# Designing a nanobody against cold shock protein

The target is cold shock protein: MANGTVDFFNDTGGYGFISTDDGDLDDDEDVFFHMEDVGGPDLEEGTDVEFDIESSPKGPRAANVVRQ

The starting nanobody, numbered sequentially like the target, is: QVQLQESGGGLVQAGGSLRLSCTTSGFISSSYIMSWFRQAPGEEREFVGEIVIAVDDTRYADSVKGRFTISRDNAKNTFYLQMNSLKTEDTAVYYCARKRPKYYGISVSYYDPWGQGTQVTVSS

Computed backbone of the complex, before any changes:
Amino acid sequence: MANGTVDFFNDTGGYGFISTDDGDLDDDEDVFFHMEDVGGPDLEEGTDVEFDIESSPKGPRAANVVRQ
Amino acid sequence: QVQLQESGGGLVQAGGSLRLSCTTSGFISSSYIMSWFRQAPGEEREFVGEIVIAVDDTRYADSVKGRFTISRDNAKNTFYLQMNSLKTEDTAVYYCARKRPKYYGISVSYYDPWGQGTQVTVSS
């Protein structure tokens, strides 16, 4: 379980990126998410979230994204 | 540290086509956006287009929309700029560059690293 902030959100495309200070990633690396992995109300830029980090062939991906 | 190298530039007649390559020294993850810029003599660098790596979503400057296409080949760590229907106004040094999505906009200060550039010259 990791914590971060939605720093980019493309609601037309249904995806975004979470900025996190997780020690398992580079300090400046953002974590991709798709709206299909978001639980609860709509997200917007600046929203604090909890999520799990999963590996994918393209890089890290957020799962079980929920608003704090 | 990732390094970027552009190639494929050259001299082409107006109306022609050219494909530029941006080869990366290592894997660039879904966490990044890759962009193409160009710079004509005496001008500032101008945004050409970008690809959001996670979803292959592309966007282009109005001056090239419909003529240029960005694509990538993960197996070769390479990004492409396909330039069709070239005009003399497209003459410039073309650069590829990487940025984090959290930086909104296209300010050159948001991008690191940059490639060294490849010259494209379109003759009439």

Every structure and binding outcome here is a computed prediction, and nothing has been measured.

## The three CDR loops

Problem 1. How do the binder mutations Phe27 to Met and Arg100 to Gln affect binding strength?

Solution. Predicted binding strength decreases relative to the starting design, which remains the baseline, the best design so far. In CDR1, Phe27 rests against target Lys58. In CDR3, Arg100 forms a salt bridge with target Asp30 and a hydrogen bond to the backbone of target Asp28. The variant cannot be placed reliably on the target. Losing a positive charge beside an acidic loop is a plausible cause, but either mutation could be responsible.

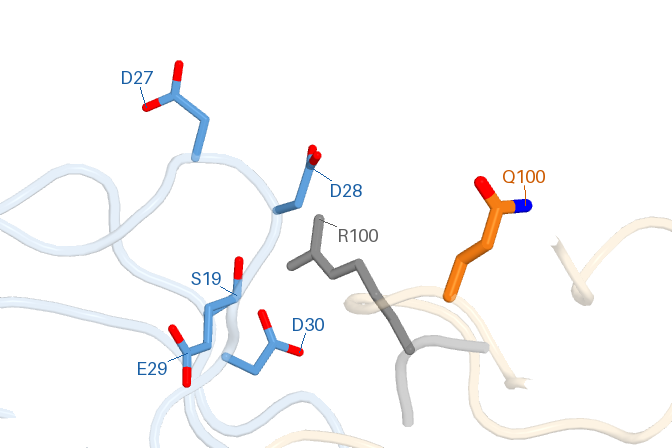
Arg100 to Gln near target Asp27, Asp28 and Asp30, with the old side chain gray, the new one orange and target residues blue. Throughout, dashed lines are the polar contacts of just the one model drawn; the text goes by what most predictions agree on, which may be fewer bonds.

Problem 2. Is the Asp57 to Tyr variant going to bind the target worse?

Solution. Yes, it is predicted to bind worse, and the baseline stays. Asp57 in CDR2 hydrogen bonds to target Tyr15, whereas the variant has no dependable binding geometry. A small carboxylate is a good partner for a tyrosine hydroxyl, and a bulky ring probably cannot reproduce that fit.

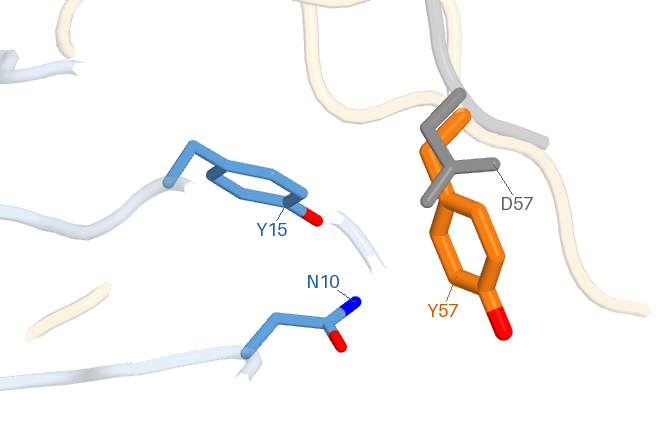
Asp57 to Tyr beside target Asn10 and Tyr15.

Problem 3. After the Ser29 to Phe mutation, does binding go down?

Solution. Yes, predicted binding goes down, so the mutation is dropped. Ser29 in CDR1 only grazes target Glu29, Lys58, Gly59 and Pro60. There may be too little room for a phenyl ring, although the variant's placement is too uncertain to show this.

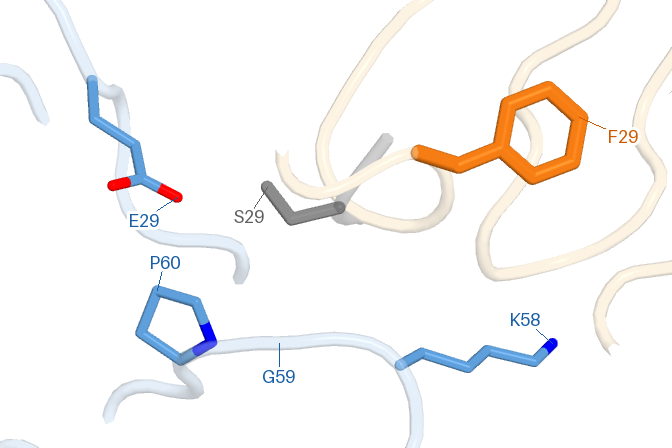
Ser29 to Phe, with the variant laid onto the baseline's pose, near target Glu29, Lys58, Gly59 and Pro60.

Problem 4. Should a variant with Phe27 to Gly and Ser31 to Arg bind worse than the baseline?

Solution. Yes, it is expected to bind worse and is not kept. In the baseline's CDR1, Phe27 touches target Lys58, while Ser31 fits against target Glu29 and Asp30 and hydrogen bonds to the latter's backbone. No trustworthy complex emerges for the variant. Arginine may be too large here despite the acidic neighbours, or glycine may loosen the loop.

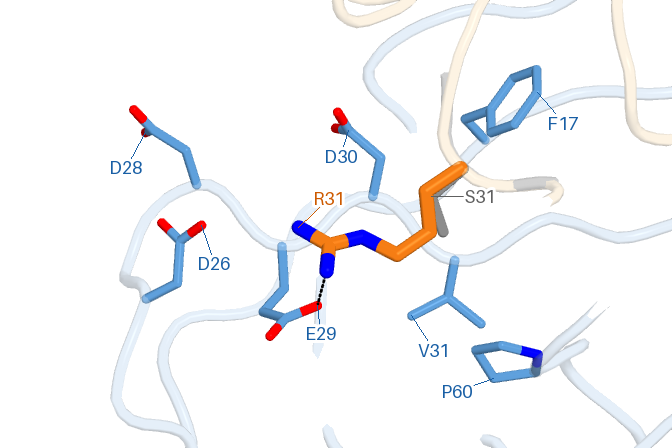
Ser31 to Arg near target Phe17, Asp28, Glu29 and Asp30.

Problem 5. Is the interaction likely to be reinforced by Ile53 to Thr and Ile106 to Thr?

Solution. No, it is predicted to be undermined, and the baseline holds. Ile53 in CDR2 just brushes target Lys58, Ile106 in CDR3 has no lasting contact, and the variant's position is unresolved. The contacts do not explain this loss.

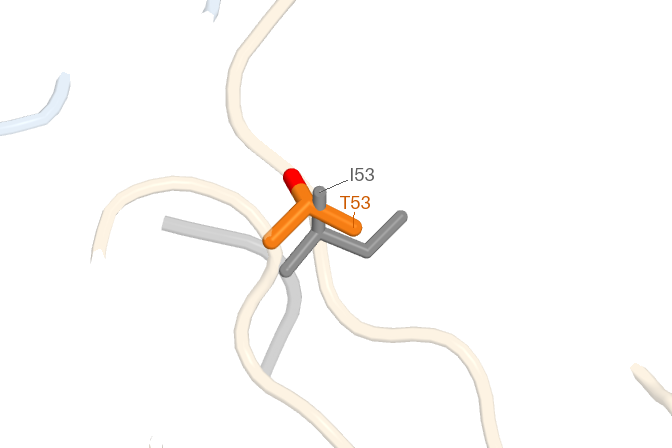
Ile53 to Thr, with no target residue close enough to be drawn.

Problem 6. What is the impact of Ser29 to Thr and Lys102 to Leu on binding strength?

Solution. Computed binding strength decreases, so neither is kept. Binder Ser29 lies at the fringe of the interface, and Lys102 in CDR3 leans on target Asp7. The variant gives no reliable contacts to compare. Leucine may forfeit a useful attraction to the aspartate, but the branched threonine could also contribute.

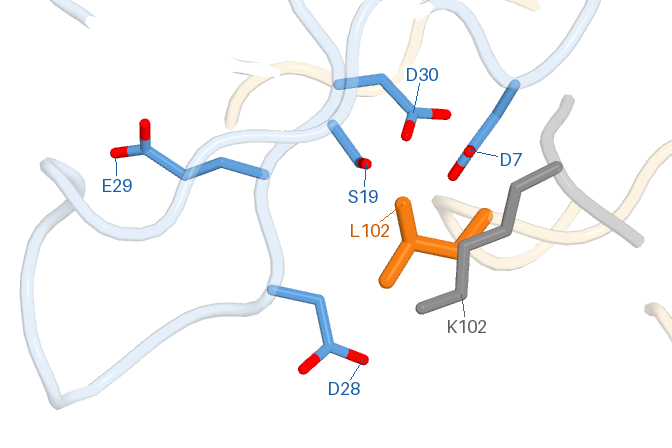
Lys102 to Leu near target Asp7, Ser19 and Asp28.

Problem 7. Will the Tyr104 to Phe variant bind the target worse?

Solution. No, it is predicted to bind about equally, and the baseline is unchanged. Tyr104 in CDR3 lies against target Phe8 and Glu45, with hydrogen bonds to that glutamate and the backbone of target Asp7. Phenylalanine holds no steady contact, and binder Ser31 stops packing against target Asp30. The tyrosine's bonds apparently add little, perhaps because water serves these polar groups about as well.

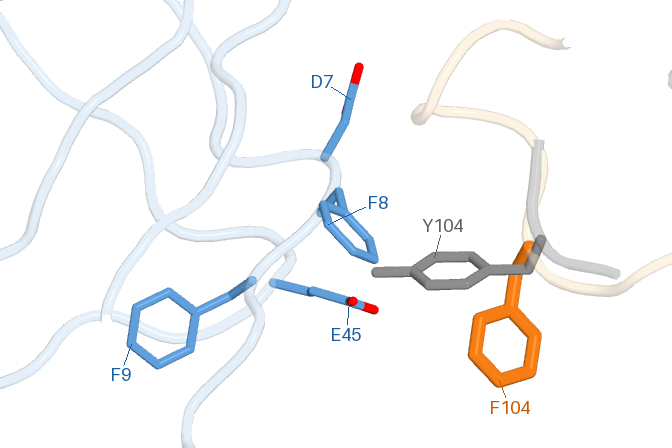
Tyr104 to Phe beside target Asp7, Phe8 and Glu45.

## CDR2 and the target's aromatic face

Problem 8. After Ser30 to Asn and Ala54 to Trp, does binding go down?

Solution. No, predicted binding goes up by a large margin, and this variant becomes the baseline. Ala54 in CDR2 touches only target Phe32. Trp54 spreads across target Phe17, Phe32, Lys58, Gly59, Pro60 and Arg61, with a backbone hydrogen bond to that lysine. In CDR1, Asn30 keeps the serine's packing on target Lys58 and a hydrogen bond to its backbone, but loses the backbone-to-backbone bond. Binder Ser31 also gains contact with target Phe17.

A broad indole ring can cover exposed aromatic surface that a methyl group leaves open. That is a plausible source of the gain, though this round does not separate the mutations.

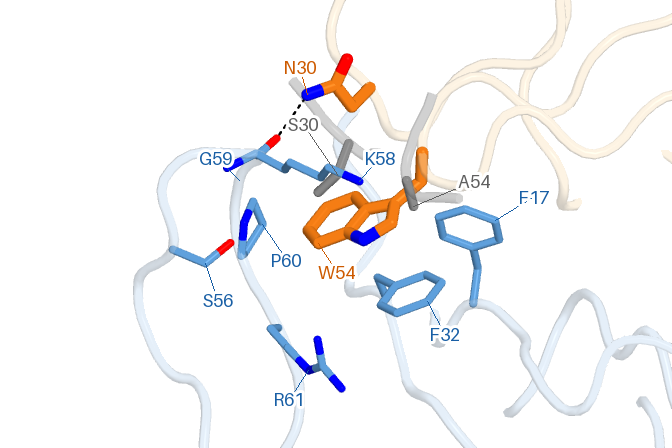
Ala54 to Trp and Ser30 to Asn near target Phe17, Phe32, Lys58, Pro60 and Arg61.

Problem 9. Should a variant with Trp54 to Lys and Lys102 to Asn bind worse than the baseline?

Solution. Yes, it is expected to bind far worse and is discarded. Binder Trp54 covers target Phe17 and Phe32, binder Lys102 meets target Asp7, and with both replaced no convincing complex forms in the prediction. A flexible, charged lysine seems a poor substitute on an aromatic surface, although the charge lost at binder position 102 may matter too.

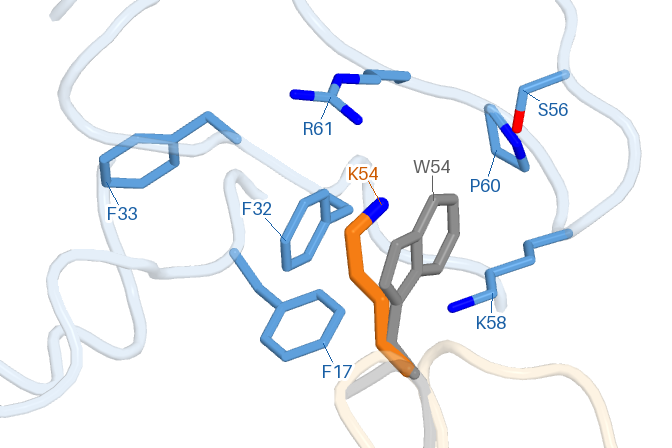
Trp54 to Lys, with the variant laid onto the baseline's pose, near target Phe17, Phe32, Lys58 and Arg61.

Problem 10. Are Val52 to Gly and Asp57 to Tyr likely to reinforce the interaction?

Solution. No, they are predicted to undermine it severely, and the baseline stays. Val52 in CDR2 sits against target Tyr15 and Phe17, while binder Asp57 now hydrogen bonds to target Asn10 as well as Tyr15. Where the variant would sit is unclear. Asp57 to Tyr is already unfavorable alone in round 2, and glycine probably adds to the damage by removing nonpolar packing.

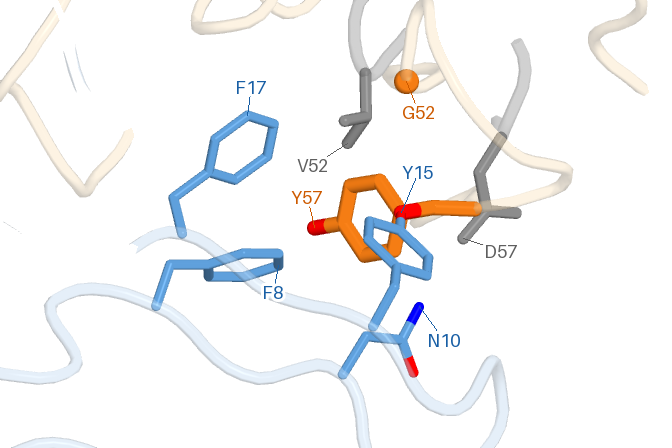
Asp57 to Tyr and Val52 to Gly near target Phe8, Asn10, Tyr15 and Phe17.

## The acidic loop and the neighbouring strands

Problem 11. What do Tyr32 to Asn and Val55 to Ala do to binding strength?

Solution. Predicted binding strength increases, and both mutations enter the baseline. Tyr32 in CDR1 hardly reaches target Asp28, whereas Asn32 hydrogen bonds to its backbone. In CDR2, Ala55 keeps the valine's contact with target Tyr15 but gives up target Phe32.

Elsewhere, binder Arg98 gains a salt bridge with target Asp28, and binder Val52 reaches target Phe8. The binder loses a hydrogen bond from Ser29 to target Glu29, along with packing of Asn30 on target Lys58 and of Trp54 on target Pro60. The smaller side chains may let it settle against the acidic loop, but neither can be credited alone.

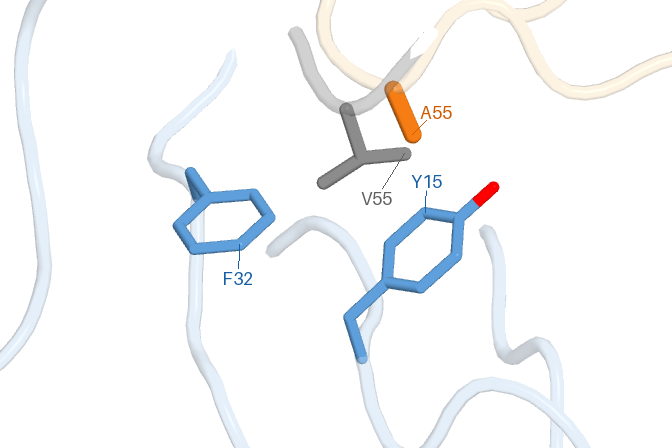
Val55 to Ala beside target Tyr15 and Phe32.

Problem 12. Is the variant with Val52 to Phe and Tyr104 to Leu going to bind worse?

Solution. No, it is modelled to bind about equally, so the baseline stands. Binder Val52 touches target Phe8, Tyr15 and Phe17, of which Phe52 keeps only Phe8. Binder Tyr104 touches target Asp7, Glu45 and Gly46, of which Leu104 keeps only Glu45. Binder Ile33, Pro101 and Lys102 also lose contacts, while binder Phe27 and Ser29 gain them around target Glu29. These shifts may offset one another.

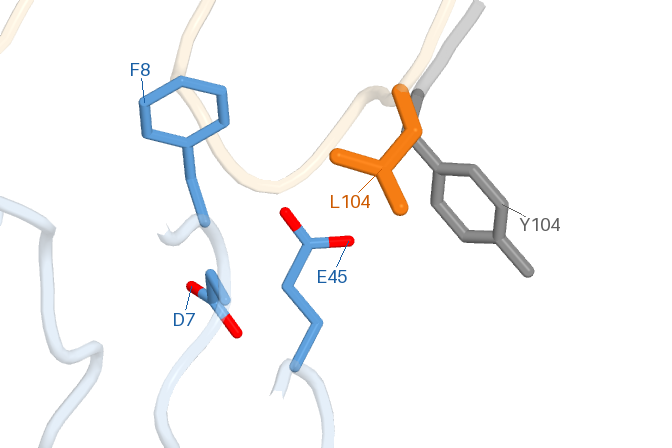
Tyr104 to Leu, with the old binder laid onto the new pose, near target Asp7, Phe8 and Glu45.

Problem 13. After Val52 to Thr and Arg98 to Ser, does binding go down?

Solution. Yes, predicted binding falls sharply, and the pair is dropped. Binder Thr52 retains target Tyr15 and Phe17 but loses Phe8. In CDR3, Ser98 has no stable contact to replace the arginine's salt bridge with target Asp28. Binder Asn32 and Pro101 also let go of that aspartate, although binder Arg100 and Trp54 gain some packing. A weaker hold on the acidic loop is a likely cause, though the more polar threonine may share the blame.

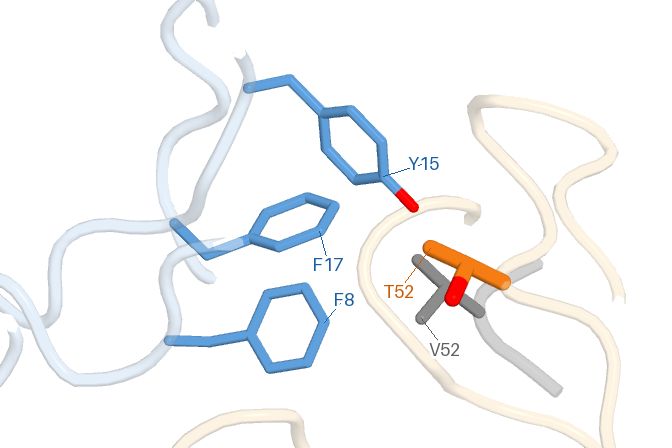
Val52 to Thr beside target Phe8, Tyr15 and Phe17.

Problem 14. Should the Trp54 to Leu variant bind worse than the baseline?

Solution. Yes, it is expected to bind far worse, so tryptophan stays. Binder Trp54 spans target Phe17, Phe32, Lys58 and Gly59, while the leucine variant finds no well-defined position. This single mutation isolates the tryptophan's importance. Being hydrophobic seems insufficient, and the site probably needs a wide, flat ring.

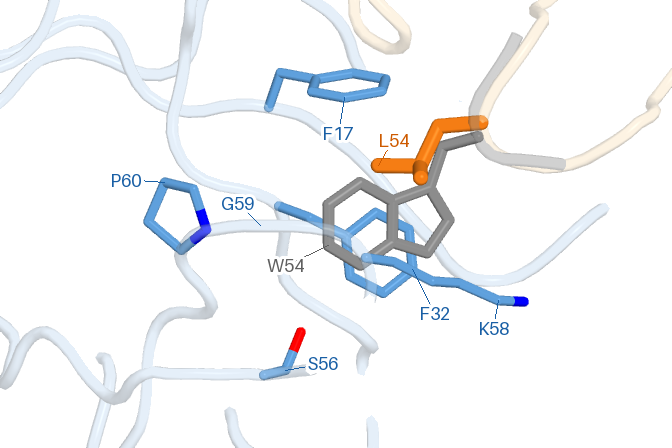
Trp54 to Leu near target Phe17, Phe32, Lys58 and Gly59.

## CDR3 and the edge around target Glu45

Problem 15. Is the interaction likely to be reinforced by Tyr104 to Arg?

Solution. Yes, it is predicted to be reinforced, and Arg104 joins the baseline. The tyrosine lies against target Asp7, Glu45 and Gly46. Arginine instead contacts target Phe8 and Glu45 and forms a salt bridge with the glutamate. Among other shifts, binder Arg100 gains a hydrogen bond to the backbone of target Asp27, and binder Lys102 loses its backbone bond to target Asp7. Charge pairing probably supplies what tyrosine, phenylalanine and leucine cannot at this position.

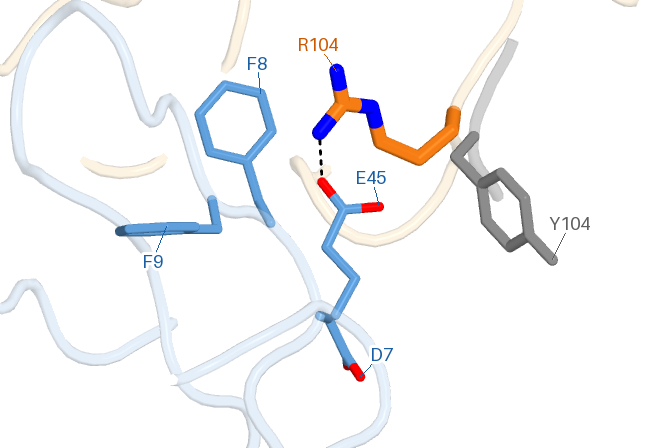
Tyr104 to Arg, with the old binder laid onto the new pose, near target Asp7, Phe8 and Glu45.

Problem 16. How does binding strength respond to Trp54 to Ala and Arg104 to Tyr?

Solution. Computed binding strength decreases greatly, and the baseline holds. These reversions remove both the indole over target Phe17 and Phe32 and the charge paired with target Glu45, leaving no credible bound arrangement. Rounds 14 and 15 suggest that both losses contribute.

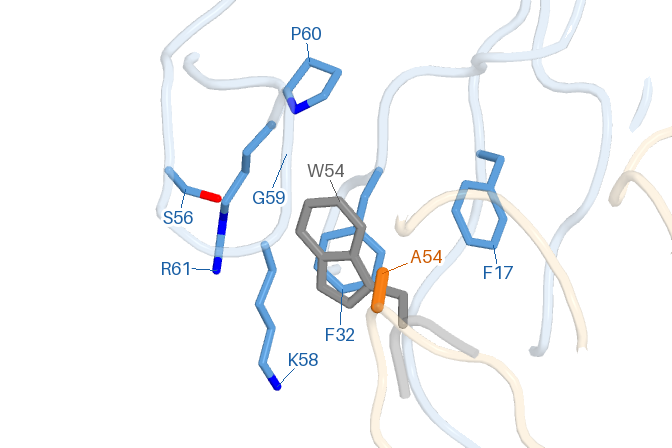
Trp54 to Ala near target Phe17, Phe32, Lys58 and Pro60.

Problem 17. Is the Arg104 to Lys variant going to bind the target worse?

Solution. No, it is predicted to bind about equally, and the baseline keeps arginine. Binder Lys104 preserves the salt bridge with target Glu45 but loses contact with target Phe8, while binder Phe27 picks up target Glu29. This suggests that positive charge matters more here than arginine's particular shape.

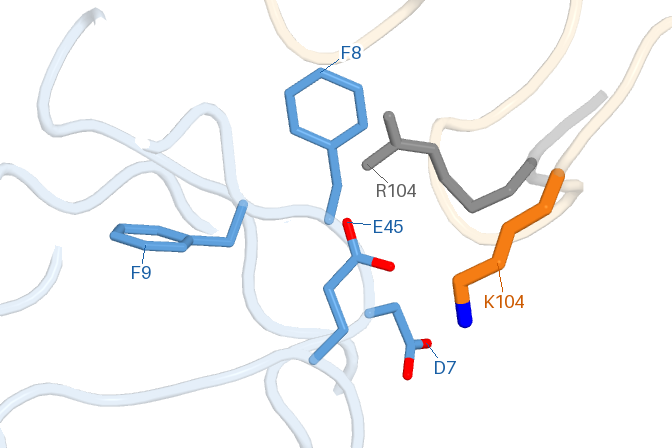
Arg104 to Lys beside target Asp7, Phe8 and Glu45.

## The whole interface

The best design is the baseline from round 15, predicted to bind far better than the start and modelled with a confident interface. It carries Ser30 to Asn, Tyr32 to Asn, Ala54 to Trp, Val55 to Ala and Tyr104 to Arg.

Its sequence is: QVQLQESGGGLVQAGGSLRLSCTTSGFISNSNIMSWFRQAPGEEREFVGEIVIWADDTRYADSVKGRFTISRDNAKNTFYLQMNSLKTEDTAVYYCARKRPKYRGISVSYYDPWGQGTQVTVSS

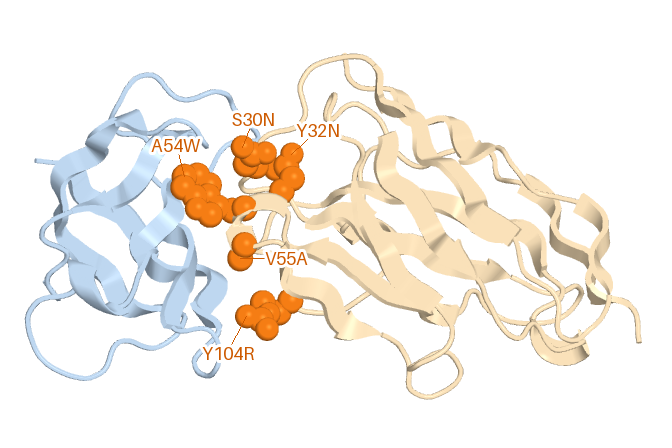
The final complex, with the target pale blue, the binder pale orange and the side chains that differ from the start as orange spheres.

The predictions favor a binder that covers the target's aromatic face and meets its acidic edges with positive charges. On the face, they favor tryptophan at binder position 54, over target Phe17 and Phe32, supported by nonpolar packing from binder Val52 and Pro101. Binder Asp57 supplies hydrogen bonds to target Asn10 and Tyr15.

At the edges, they favor binder Arg98 and Arg100 against target Asp28 and Asp30, and arginine or lysine at binder position 104 against target Glu45. Compact polar side chains at binder positions 30 to 32 suit the target's exposed backbone.

The predictions argue against shrinking binder Trp54 or placing bulky rings at binder positions 29 and 57. Less certainly, since these mutations come only in pairs, they also disfavor arginine at binder position 31, glycine or threonine at 52, and removing the positive charge at 98, 100 or 102.